# Editing an antibody Fv against a C4-type zinc ribbon protein

The target is a C4-type zinc ribbon domain-containing protein from an Eisenbacteria bacterium, possibly just one domain of it.

Target sequence: MNDQLQALVALQDLDLLIREAKDPERATQEEELGFPLGGVDKLERTRERLAKQIDDRLLQLYERMSRRYDRVVVRVEGSVCLGCFMGLPTAATRRVSDSRRVENCENCGRILYRI

Starting Fv: VH: EVQLVQSGAEVKKPGESLRISCKGSGYTFTRYVIEWVRQMPGKGLEWMGDIYPDNSDTNYSPSFQGHVTISADKSISTAYLQWSSLKASDTAMYYCARGTKKGPLALSYWGQGTLVTVSS VL: DIVMTQTPLSLPVTPGEPASISCKSSQSVLSFFGLKIIPTWYLQKPGQSPQLLIYWTSNRASGVPDRFSGSGSGTDFTLKISRVEAEDVGVYYCQNSNVFTFTFGQGTKLEIK

The site combined an arginine-rich helix (R57, L61, R64, R67, R68), the adjoining loop residues Y69 and D70, and a second loop from V102 to R110, with R19 and C84 nearby. Numbering is sequential along each chain, with no antibody scheme, and antibody positions are labelled heavy-chain or light-chain.

All structures and binding outcomes here were predicted, not measured. Each mutant was made from, and compared with, the best design so far, called the template.

## Heavy-chain V33F/K101T

With heavy-chain V33F/K101T in place, predicted binding was far worse than the template's. Heavy-chain V33 had packed against target R67 and R68, and heavy-chain K101 against target R68, Y69 and D70. The mutant had no reliable pose. Phenylalanine may have crowded the arginines, or threonine may have been too short; the pair could not separate these possibilities.

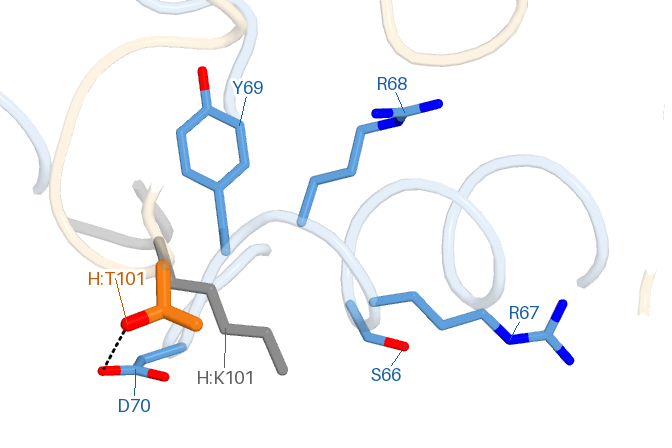
Heavy-chain K101T beside target S66 to D70, with the old side chain gray, the new one orange and target residues blue. Each close-up shows one of several predicted models, with close polar atoms joined by dashes; a bond that most other predictions lack is treated as absent in the text.

## Heavy-chain T100Y

For heavy-chain T100Y, binding probably deteriorated sharply. This CDR-H3 threonine had only grazed target R68, yet the tyrosine version could not be placed with confidence. So slight a contact explained little, though a large ring might have disturbed the loop's shape.

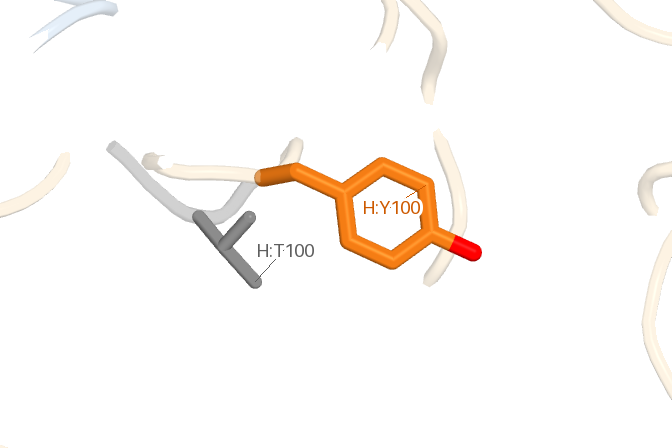
Heavy-chain T100Y, with no target residue near enough to draw.

## Heavy-chain Y52D

Heavy-chain Y52D came out far below the template in predicted binding. The CDR-H2 tyrosine had packed on target R67, and no dependable pose remained without it. Aspartate offered an opposite charge, but arginine's flat guanidinium group also stacks well on aromatic rings, and that surface apparently mattered more.

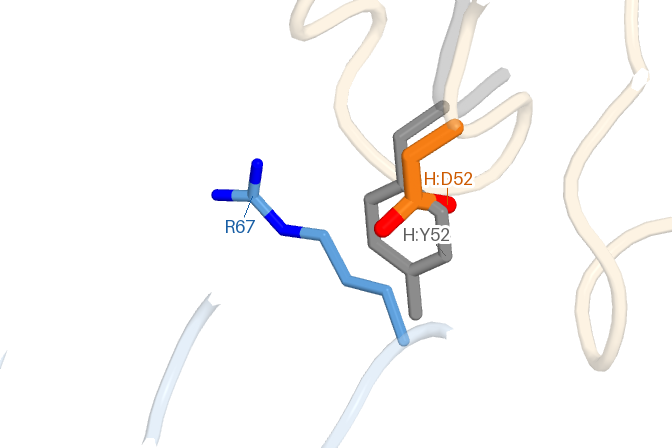
Heavy-chain Y52D near target R67, with the mutant laid onto the template's pose.

## Light-chain W56L

Light-chain W56L gave a binder expected to be about as tight as the template. The CDR-L2 tryptophan had covered target C84, N107 and C108, whereas leucine reached only C108. The ring's extra coverage therefore seemed dispensable, but the template kept its tryptophan.

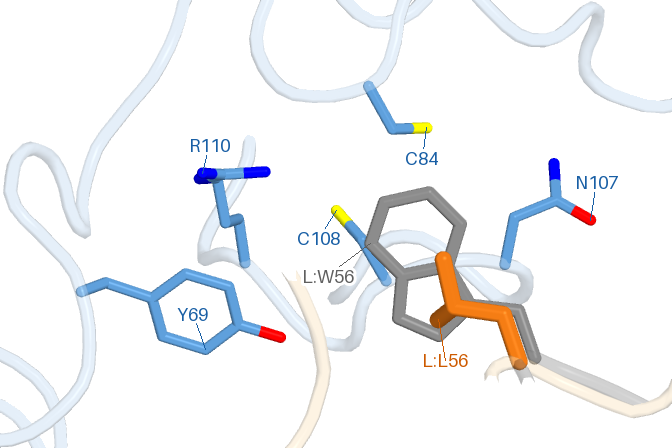
Light-chain W56L among target Y69, C84, N107, C108 and R110.

## Heavy-chain R31K with light-chain K36D

With heavy-chain R31K and light-chain K36D, the target was predicted to be engaged far less well. Heavy-chain R31 had formed a salt bridge with target D70 while lying against the like-charged R19, and light-chain K36 had paired with target E106. No convincing pose emerged. Putting an acid beside E106 was the likelier culprit, although neither edit was tested alone.

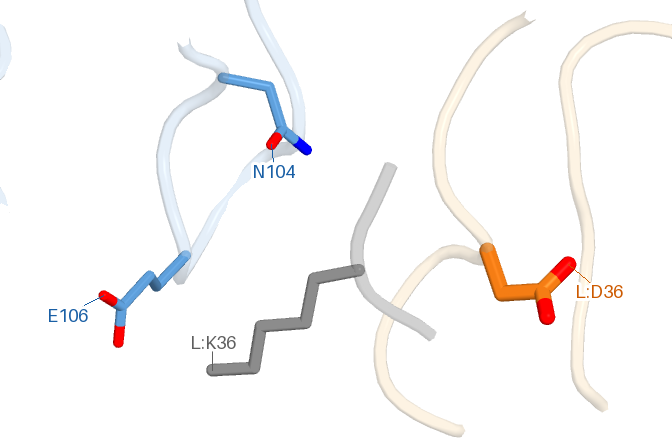
Light-chain K36D near target N104 and E106, with the mutant laid onto the template's pose.

## Heavy-chain N59Y

For heavy-chain N59Y, binding probably stayed about the same. Tyrosine packed on target R64, as asparagine had. Elsewhere, heavy-chain K101 gained a salt bridge with target D70, and heavy-chain L105 lost contact with target R68. The ring fitted without evident benefit and was not retained.

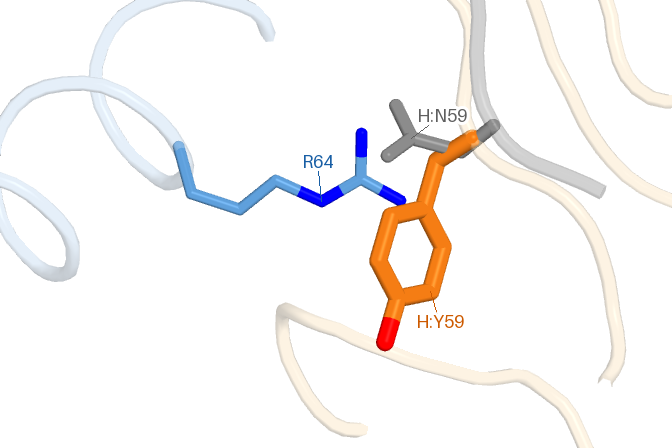
Heavy-chain N59Y next to target R64.

## Heavy-chain K101H

Heavy-chain K101H beat the template in predicted binding and replaced it. Histidine kept lysine's packing on target R68, Y69 and D70, added a backbone-to-backbone hydrogen bond with D70, and removed the charge conflict with R19. A mostly neutral ring plausibly suited this positive neighborhood better.

Light-chain K36 also gained a salt bridge with target E103 and a hydrogen bond to the N104 backbone, and heavy-chain N59 bonded to target R64. Heavy-chain R31 and D50 lost their salt bridges with target D70 and R64, respectively.

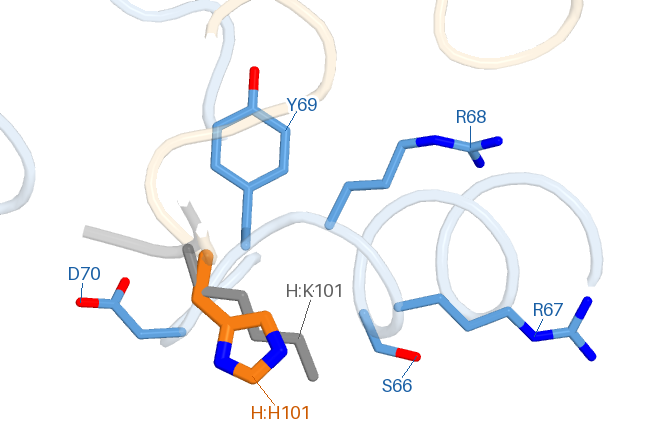
Heavy-chain K101H beside target S66, R67, R68, Y69 and D70.

## Heavy-chain Y52D on the K101H template

On the new template, heavy-chain Y52D made a far looser predicted binder. Once again, removing the ring from target R67 left no trustworthy pose. The histidine in CDR-H3 evidently could not compensate.

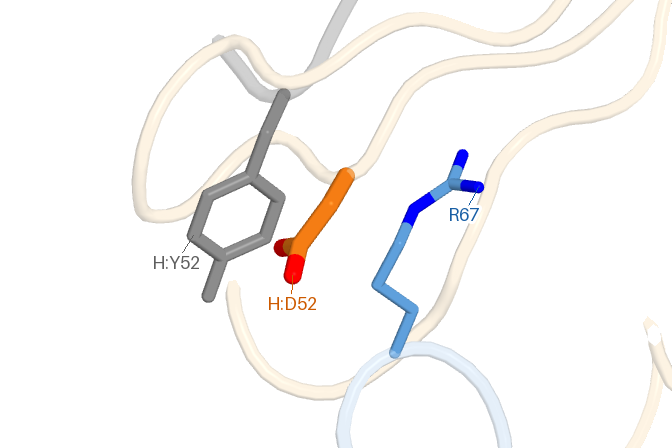
Heavy-chain Y52D beside target R67.

## Light-chain T57W/F102T

With light-chain T57W/F102T in place, modelled binding was worse than the template's. Neither residue at light-chain 57 touched the target steadily, while threonine at light-chain 102 gave up phenylalanine's packing on target R68. Heavy-chain V33 lost R68 too, and light-chain K36 traded target E103 for E106. Poorer enclosure of R68 was a reasonable explanation, though the tryptophan could have acted indirectly.

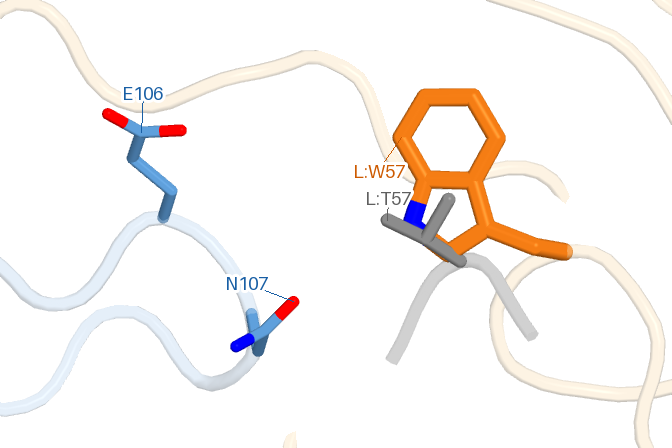
Light-chain T57W near target E106 and N107.

## Heavy-chain E35D with light-chain F102L

For heavy-chain E35D with light-chain F102L, binding probably improved, and both edits entered the template. The shorter acid kept its salt bridge with target R68, while leucine only brushed that arginine, so close packing from light-chain 102 was apparently not essential. Light-chain V99 gained contact with target L61, and heavy-chain N59 lost its hydrogen bond to target R64. The smaller pair may have seated R68 more comfortably, but neither edit could be credited individually.

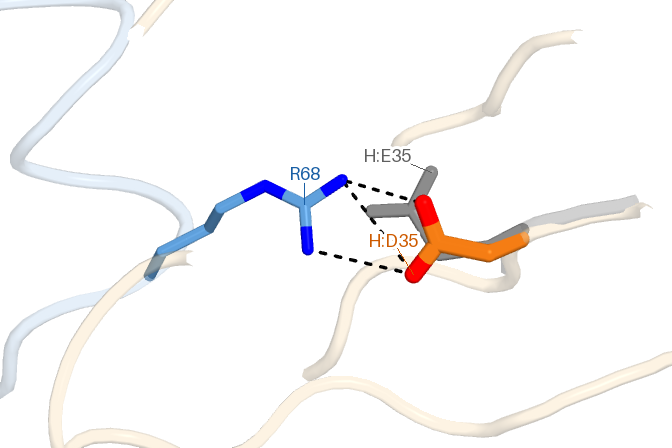
Heavy-chain E35D beside target R68.

## Heavy-chain G103A

Heavy-chain G103A fell below the template in predicted binding. The glycine had made a backbone-to-backbone hydrogen bond with target R68, whereas alanine had no steady contact. Heavy-chain K102 also lost its backbone bond to R68, and heavy-chain H101 came off target Y69. Glycine can adopt backbone angles that other residues disfavor, so even a methyl group may have reshaped CDR-H3.

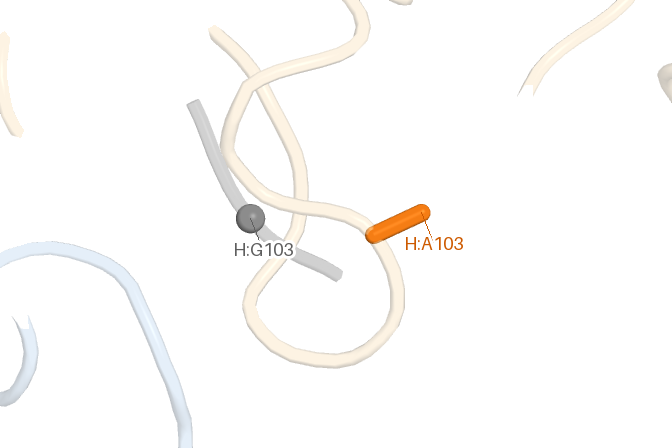
Heavy-chain G103A, with the template laid onto the mutant's pose and no target residue within drawing range.

## Light-chain F33V/I38V

Light-chain F33V/I38V produced a binder expected to be much looser than the template. Light-chain F33 had spanned target R57, L58, L61 and V102, but valine reached only L61 and V102. At light-chain 38, packing on target E106 and N107 dwindled to a graze. Heavy-chain K102 and G103 also lost their backbone bonds to target R68. Shrinking both CDR-L1 side chains probably underfilled this surface and shifted the Fv.

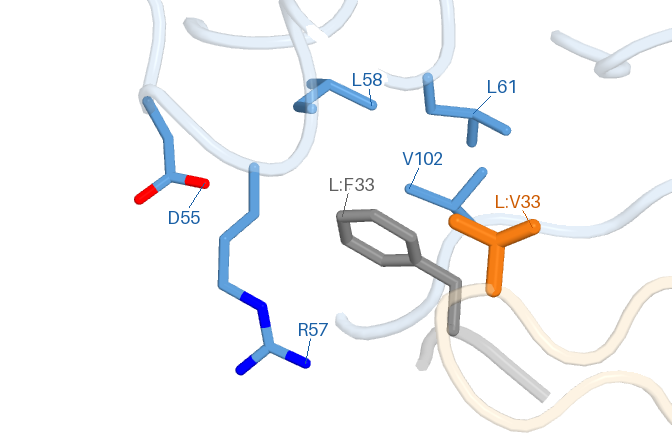
Light-chain F33V among target D55, R57, L58, L61 and V102.

## Heavy-chain Y52H/K102F

With heavy-chain Y52H/K102F, predicted engagement was far worse than the template's. Histidine still packed on target R67. Phenylalanine reached target C84, but lysine's backbone bond to R68 was gone, as were the backbone bonds from heavy-chain H101 and G103 to target D70 and R68. New contacts from heavy-chain D50 and D57 to target R67 did not compensate. A displaced CDR-H3 seemed the likely cause, with each edit's share unresolved.

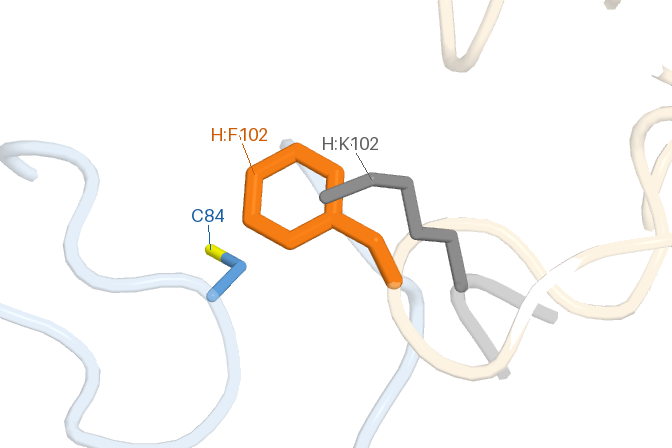
Heavy-chain K102F near target C84, with the template laid onto the mutant's pose.

## Light-chain F32Y

For light-chain F32Y, binding probably remained unchanged. Both rings packed on target R57, and the added hydroxyl found no new partner. The template kept phenylalanine at this stage.

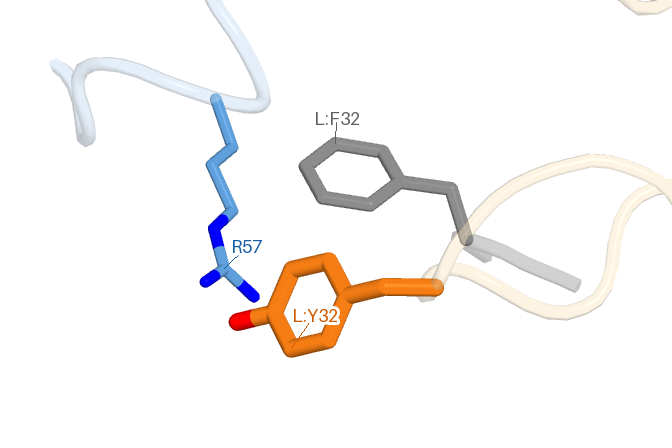
Light-chain F32Y against target R57.

## Heavy-chain G103L with light-chain F32L

Heavy-chain G103L with light-chain F32L trailed the template in predicted binding. The light-chain leucine still packed on target R57, but the heavy-chain leucine had no steady contact. As with G103A, heavy-chain 102 and 103 lost their backbone bonds to target R68, and heavy-chain H101 left target Y69. That repetition pointed to the missing glycine, without clearing F32L.

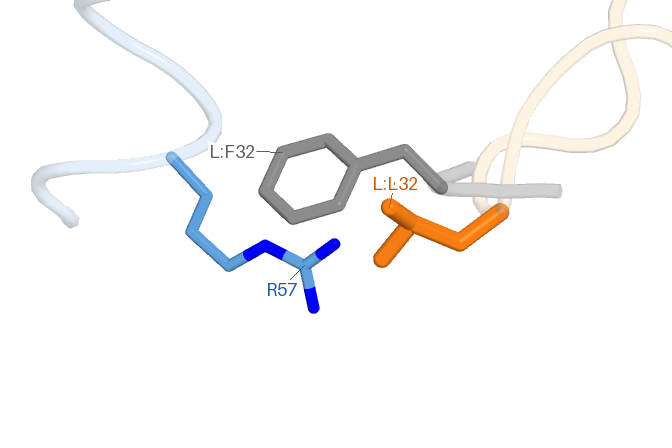
Light-chain F32L against target R57.

## Heavy-chain L105G with light-chain F32Y

Heavy-chain L105G with light-chain F32Y gave a tighter predicted binder, which became the template. Tyrosine packed on target R57 as phenylalanine had, and light-chain K36 gained packing on target N104. Since F32Y alone had been neutral, the gain probably came from L105G or the combination. Heavy-chain L105 no longer touched the target steadily in this template, and neither did glycine, so direct contacts did not explain the benefit. CDR-H3 may simply have settled more easily.

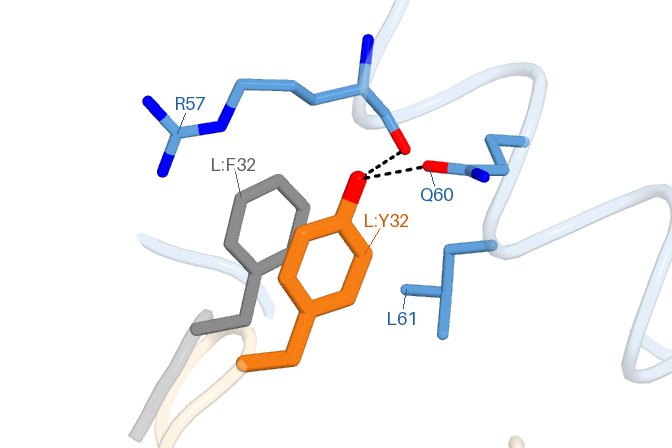
Light-chain F32Y near target R57, Q60 and L61.

## Heavy-chain D50N

With heavy-chain D50N in place, modelled binding was far worse than the template's. The aspartate had formed salt bridges with target R64 and R68, and the mutant had no credible pose. Asparagine is nearly the same size but neutral, which strongly suggested that the charge was what mattered.

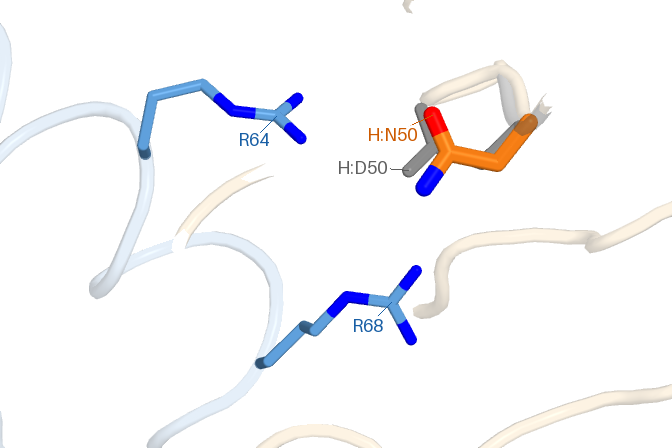
Heavy-chain D50N near target R64 and R68, with the mutant laid onto the template's pose.

## The resulting Fv

The best design carried heavy-chain E35D/K101H/L105G and light-chain F32Y/F102L. Its predicted binding was far better than the starting Fv's, and its interface was modelled with confidence.

Final Fv: VH: EVQLVQSGAEVKKPGESLRISCKGSGYTFTRYVIDWVRQMPGKGLEWMGDIYPDNSDTNYSPSFQGHVTISADKSISTAYLQWSSLKASDTAMYYCARGTHKGPGALSYWGQGTLVTVSS VL: DIVMTQTPLSLPVTPGEPASISCKSSQSVLSYFGLKIIPTWYLQKPGQSPQLLIYWTSNRASGVPDRFSGSGSGTDFTLKISRVEAEDVGVYYCQNSNVFTLTFGQGTKLEIK

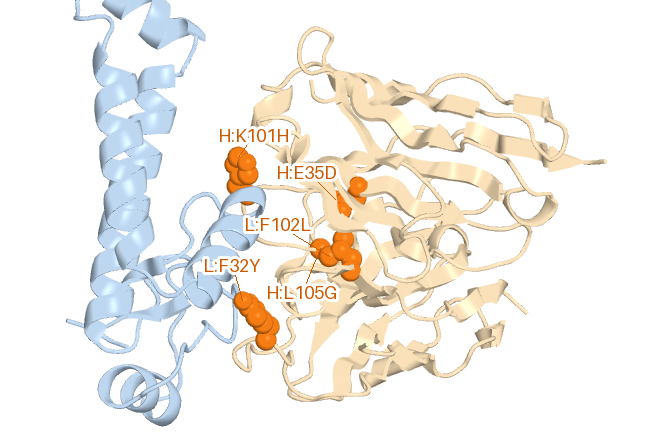
The whole final complex, with the target pale blue, the Fv pale orange and side chains that differ from the start as orange spheres.

## What this target wants from a binder

The predictions favored acids and an aromatic ring around target R64, R67 and R68. Heavy-chain D50 paired with R64 and R68, heavy-chain D35 with R68, and heavy-chain D57 with R67, where heavy-chain Y52 supplied the ring. Light-chain V99 and F100 added packing and backbone hydrogen bonds at target R64.

Along target R68 to D70, they favored a CDR-H3 able to make backbone hydrogen bonds, with histidine at heavy-chain 101 and glycine at 103, and probably glycine at 105. In CDR-L1, they favored bulky hydrophobes, with light-chain F33 over target L58, L61 and V102 and light-chain I38 against the E106 to G109 stretch. A positive light-chain K36 suited acidic target E103 and E106. These light-chain preferences were less certain, as they came from paired edits. Light-chain W56L and F32Y and heavy-chain N59Y were each tolerated alone.

The predictions argued against neutralizing heavy-chain D50, swapping heavy-chain Y52 for an acid, putting a large ring at heavy-chain 100, or adding a side chain at heavy-chain 103. More tentatively, they disfavored bulky rings at heavy-chain 33 and 102, an acid at light-chain 36, and shrinking light-chain F33 and I38 together.